# A minibinder for a helical surface of a TetR-like protein

The surface this binder covers is built from helices, with a stretch of hydrophobic side chains bordered by polar and charged ones. It belongs to a tetracyclin repressor-like C-terminal domain-containing protein from a marine sediment metagenome, and the sequence shown may be just one domain.

Target sequence: MNGEPKDGVEQARQLAASAQTEQAMAGVVTFTGLLGAYFKGLIKEGFLRDEALELAIEYQRALLSGLHEGTE

Starting binder, 92 residues: SFVDALAEPIYEFAFFLAEIAPSKDAFRRLLRLYLKGLFKRFGVENVDEVREALKERFRTRGTPKFPVDDEELARIFREAFEEAEEEDEDDD

All structures and binding outcomes here are computed rather than measured.

The binder meets the target mainly through two helices. Helix 1 runs along target Leu53, Ile57, Arg61 and Leu64, while helix 2 lies over target Met25, Val28, Thr32 and Phe39. Every mutation is in the binder, and each variant is made from, and compared with, the best design so far.

## The middle of helix 1

Q: What is the expected binding outcome of Pro9 to Leu with Asp69 to Ser?

A: Probably improved binding. Leu9 keeps proline's contact with target Ile57 and the backbone hydrogen bond to target Gln60, and adds packing against target Leu35 and Gln60. Leucine offers more hydrophobic surface and suits a helix better. Binder position 69, in a loop, has no lasting target contact either way, so Leu9 is the likelier cause, though it is not tested alone. Both mutations are carried forward.

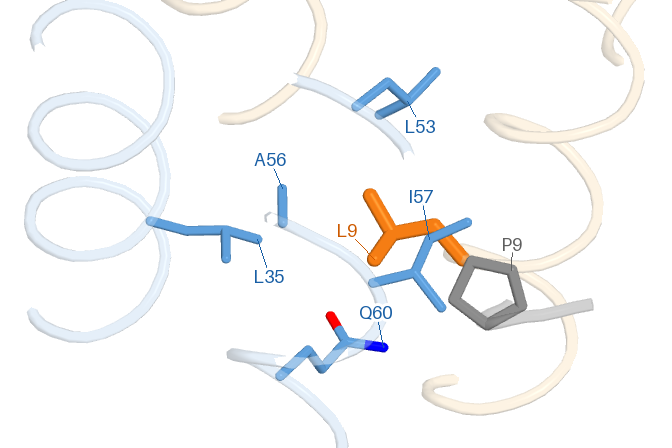
Pro9 to Leu, with the old side chain gray, the new one orange, and target Leu35, Leu53, Ala56, Ile57 and Gln60 blue. These views use one predicted model apiece and draw its polar contacts as dashes; the discussion ignores those that don't recur across predictions.

Q: Would the variant combining Glu12 to Leu and Phe16 to Leu hurt the binder's grip?

A: Yes, predicted binding weakens greatly. Leu12 loses the salt bridge to target Arg61 and only grazes the surface. Leu16 still meets target Leu64 but falls short of target Leu67, which the ring reaches. Either loss could matter, and neither mutation is kept.

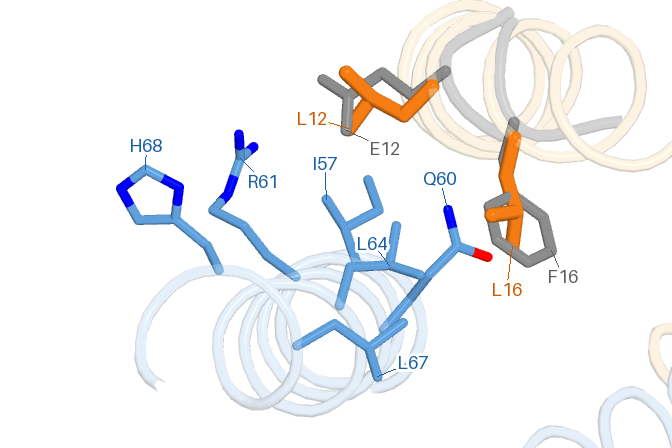
Glu12 to Leu and Phe16 to Leu beside target Arg61, Leu64 and Leu67.

## Helix 2 near target Gly36 and Phe39

Q: Does Phe42 to Leu weaken the interaction with the target?

A: No, the modelled interaction tightens. Phenylalanine touches target Leu35, Phe39 and Leu53, whereas leucine retains only Phe39 of these, along with the backbone hydrogen bond to target Arg49. The contacts do not explain the gain, though a smaller hydrophobic side chain may fit more easily. Leu42 is carried forward.

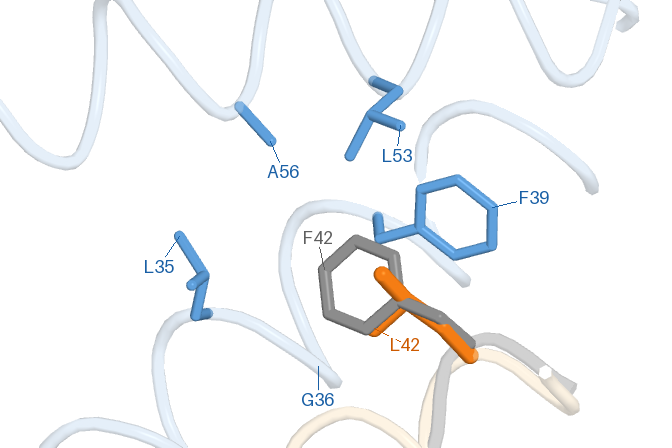
Phe42 to Leu among target Leu35, Phe39 and Leu53.

Q: Does Phe16 to Met with Arg41 to Lys improve binding, or is it a liability?

A: It is a predicted liability. Met16 keeps target Leu64 but loses target Leu67, and Lys41 keeps target Gly36 but loses target Gly33. Both replacements of Phe16 give up the same contact, which suggests that the ring's reach matters, although neither comes alone. The pair is dropped.

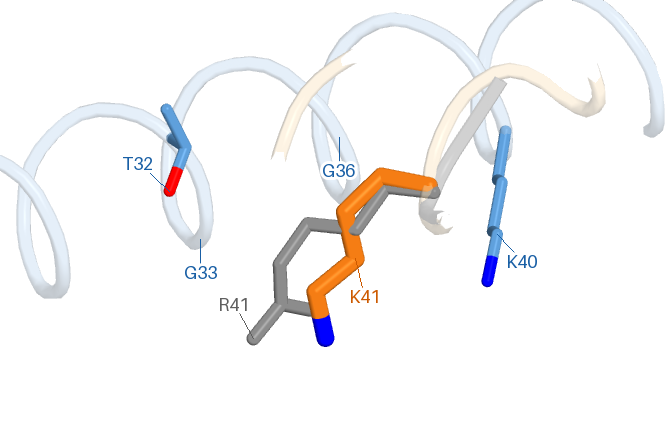
Arg41 to Lys beside target Thr32, Gly33, Gly36 and Lys40.

## The hydrophobic face and its rim

Q: Would Phe2 to Met with Leu9 to Met be a step backward?

A: No, the prediction is more like standing still. Met2 stays against target Arg49 and Leu53 but gives up target Phe39 and the backbone hydrogen bond to target Asp50. Met9, like leucine, covers target Leu35 and Ile57. Methionine seems an adequate hydrophobic substitute, but neither mutation is adopted.

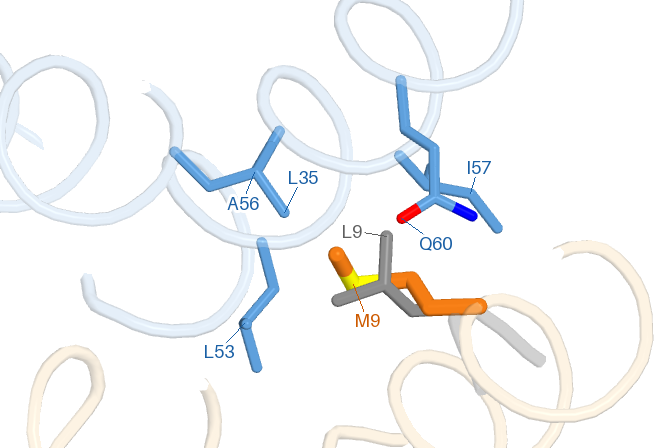
Leu9 to Met among target Leu35, Ala56, Ile57 and Gln60.

Q: What is the expected binding outcome of Phe13 to Met?

A: Probably unchanged binding. Both side chains rest against target Phe31, Gln60 and Leu64, so an aromatic ring appears unnecessary here. The binder keeps Phe13.

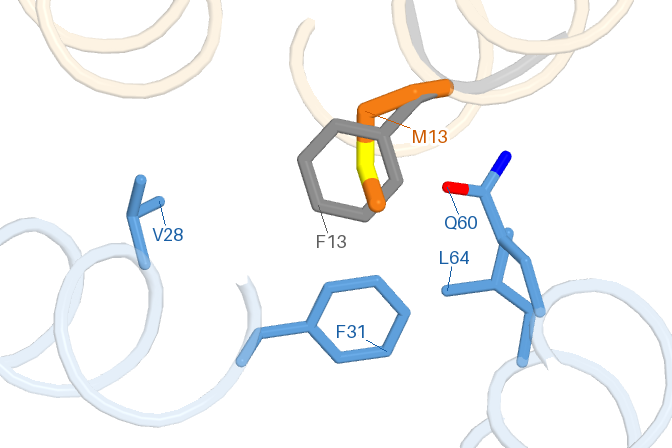
Phe13 to Met beside target Val28, Phe31, Gln60 and Leu64.

Q: Would Phe2 to Glu with Arg29 to Glu hurt the binder's grip?

A: No, binding is expected to hold steady. Glu2 trades contact with target Phe39 for a salt bridge to target Arg49, and sits near the like charge of target Asp50. Glu29 loses arginine's salt bridge to target Glu22. These effects may cancel, or each may be small. The variant is set aside.

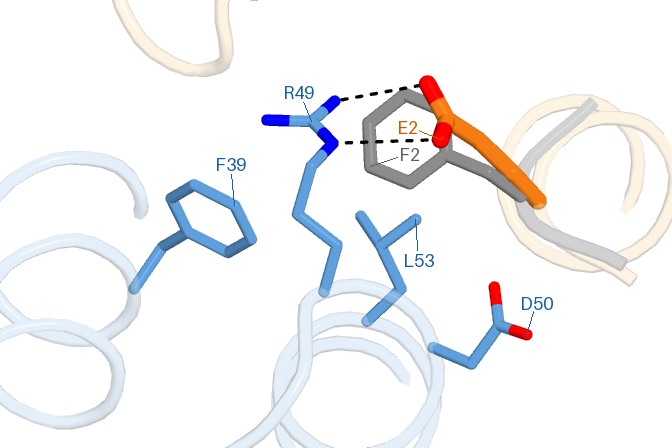
Phe2 to Glu beside target Phe39, Arg49, Asp50 and Leu53.

Q: Does Leu6 to Gln with Glu8 to Phe weaken the interaction?

A: No, the computed interaction is essentially unaffected. Gln6 only brushes target Leu53, where leucine rests. Phe8 stays on target Ile57 and lies against target Arg61 instead of forming a salt bridge with it. That bridge seems replaceable, perhaps because the ring's packing compensates. Neither mutation is kept.

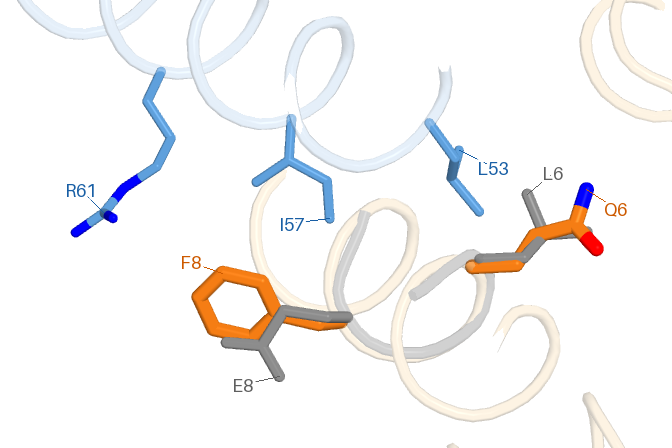
Leu6 to Gln and Glu8 to Phe near target Leu53, Ile57 and Arg61.

Q: Does Ala5 to Met with Leu33 to Ile improve binding, or is it a liability?

A: Neither; it is predicted to be neutral. Alanine touches only target Leu53, while Met5 also reaches target Asp50, Glu54 and Ile57. Ile33 holds target Met25 and Val28 but loses target Val29. The added contacts bring no net benefit, and the best design so far stands.

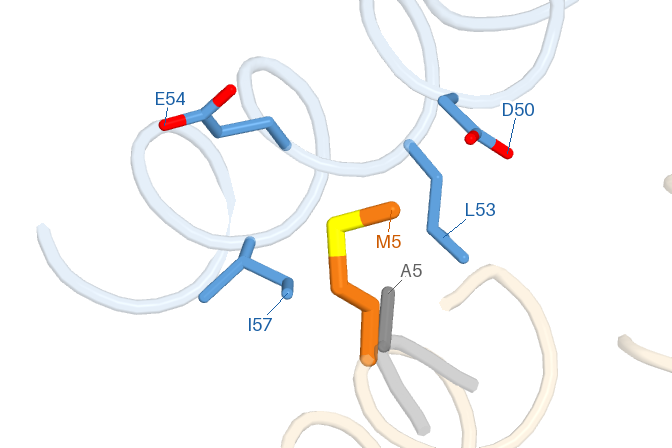
Ala5 to Met beside target Asp50, Leu53, Glu54 and Ile57.

## Around target Thr32, Arg49 and Arg61

Q: Would Phe2 to Glu with Gly37 to Asn be a step backward?

A: No, it is a predicted step forward. Glu2 again leaves target Phe39 and pairs with target Arg49. Glycine hardly reaches target Thr32, but Asn37 lies against it and forms a hydrogen bond. Since the earlier variant containing Glu2 is neutral, Asn37 is a plausible source of the gain, though no variant isolates it. Both mutations are carried forward.

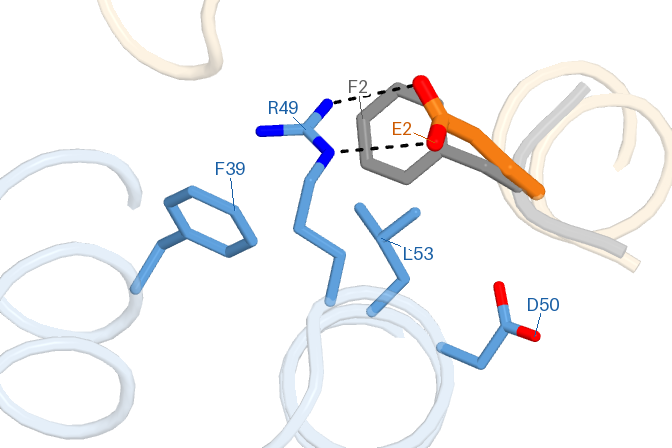
Phe2 to Glu with target Phe39, Arg49, Asp50 and Leu53.

Q: What is the expected binding outcome of Phe13 to Ala with Arg41 to Leu?

A: Probably unchanged binding. Ala13 loses target Phe31 and scarcely meets target Gln60 and Leu64. Leu41 keeps target Gly36 but loses target Thr32 and Gly33. Binder Tyr34 now touches target Phe31, which may partly make up for the missing ring. Neither mutation is adopted.

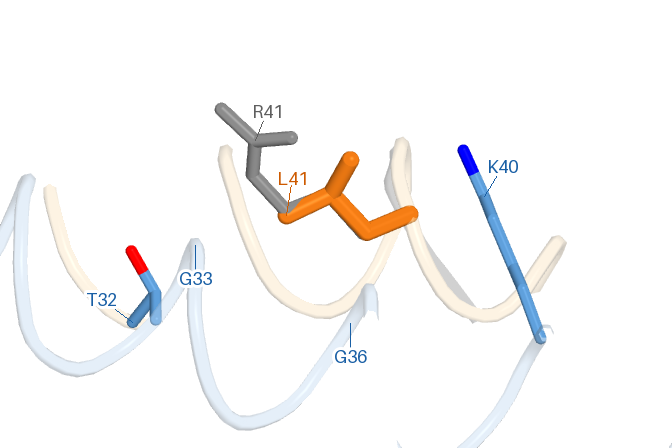
Arg41 to Leu beside target Thr32, Gly33, Gly36 and Lys40.

Q: Would the Glu12 to Asp variant hurt the binder's grip?

A: No, modelled binding holds steady. The shorter aspartate loses packing against target Arg61 but preserves the salt bridge, suggesting that charge matters more than length here. The binder keeps Glu12.

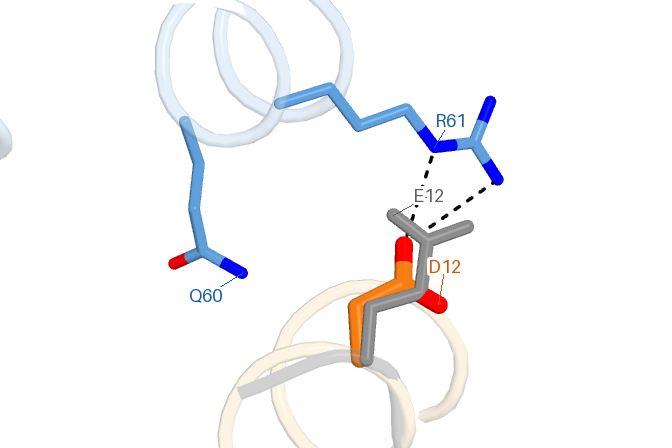
Glu12 to Asp beside target Gln60 and Arg61.

Q: Does Arg41 to Leu on its own weaken the interaction?

A: No, the predicted interaction is essentially unaffected. Leucine loses target Gly33 but still covers target Thr32 and Gly36, so the positive charge seems dispensable on this uncharged patch. The binder keeps Arg41.

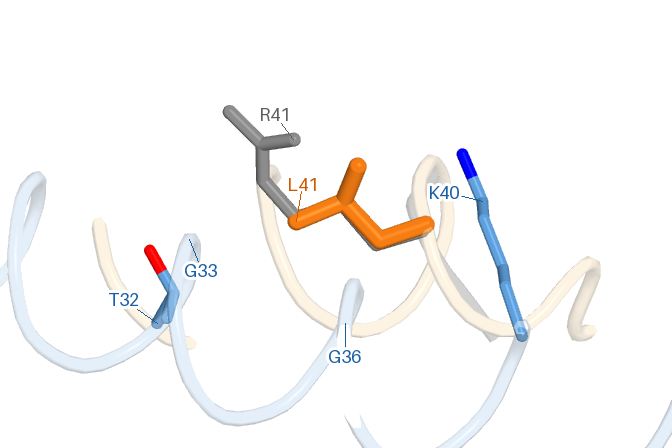
Arg41 to Leu near target Thr32, Gly33, Gly36 and Lys40.

Q: Does Glu12 to Gln with Leu42 to Asp improve binding, or is it a liability?

A: It is predicted to be a severe liability. Gln12 touches target Arg61 and hydrogen-bonds to target Gln60, but the salt bridge is gone. Asp42 keeps the backbone hydrogen bond to target Arg49 while losing target Phe39 and Leu53, both of which leucine touches in the best design so far. Removing a charge pair and putting a charge near hydrophobic residues could each contribute. Both mutations are dropped.

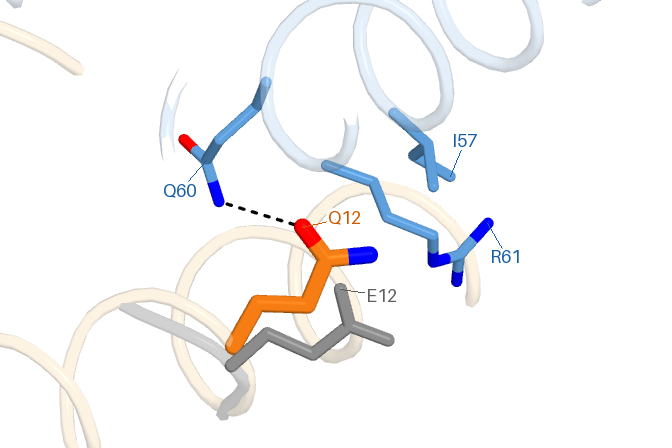
Glu12 to Gln beside target Ile57, Gln60 and Arg61.

## Around target Leu53

Q: Would Glu2 to Val with Leu42 to Glu be a step backward?

A: Yes, computed binding worsens. Val2 touches target Arg49 but cannot form a salt bridge. Glu42 still reaches target Phe39 and Leu53, now bringing a carboxylate to those nonpolar side chains. Binder position 2 accepts varied chemistry in other variants, so Glu42 is the likelier cause, though this is unproven. The variant is discarded.

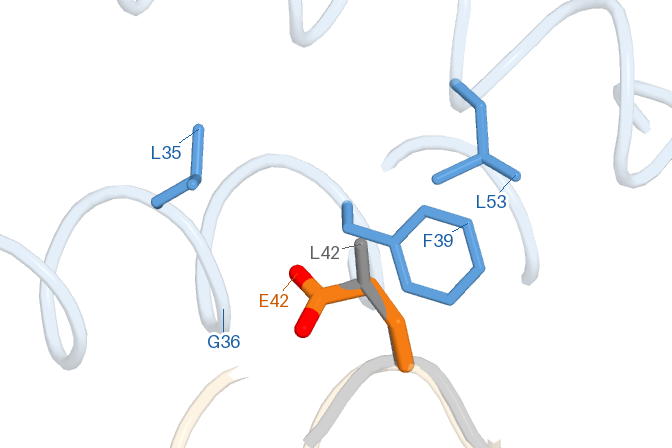
Leu42 to Glu among target Leu35, Gly36, Phe39 and Leu53.

Q: What is the expected binding outcome of Ala5 to Ile with Ile20 to Ala?

A: Probably unchanged binding. Ile5 extends beyond target Leu53 to target Glu54 and Ile57. Binder Ala20 loses target Ala24 but keeps the backbone hydrogen bond to target Gln20. Again, a variant with more bulk at position 5 shows no net gain, and it is not kept.

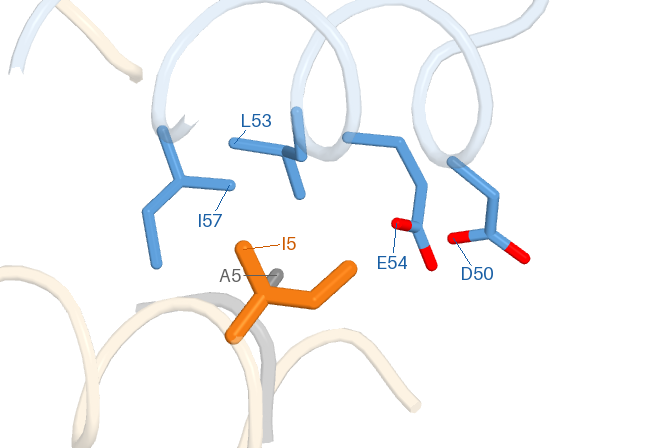
Ala5 to Ile beside target Asp50, Leu53, Glu54 and Ile57.

## The whole interface

The best design overall carries Phe2 to Glu, Pro9 to Leu, Gly37 to Asn, Phe42 to Leu and Asp69 to Ser. It is predicted to bind far better than the starting design, and its interface is modelled with confidence.

Final binder: SEVDALAELIYEFAFFLAEIAPSKDAFRRLLRLYLKNLFKRLGVENVDEVREALKERFRTRGTPKFPVSDEELARIFREAFEEAEEEDEDDD

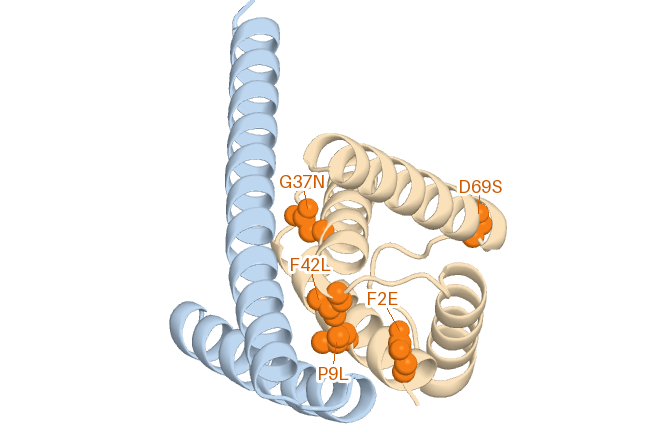
The final complex, with the target pale blue, the binder pale orange, and side chains that differ from the start as orange spheres.

On binder helix 1, the predictions favor leucine or methionine at position 9 against target Ile57, an acidic residue at 12 paired with target Arg61, and phenylalanine at 16 spanning target Leu64 and Leu67. On helix 2, they favor asparagine at 37 to hydrogen-bond with target Thr32, and leucine at 42 against target Phe39. Only the gain from Leu42 is isolated, and the other preferences rest largely on paired mutations.

Binder positions 2, 5 and 13 appear more permissive, and position 41 accepts leucine. The predictions argue against removing the negative charge at 12, replacing the ring at 16 with a side chain that misses target Leu67, or placing an acid at 42.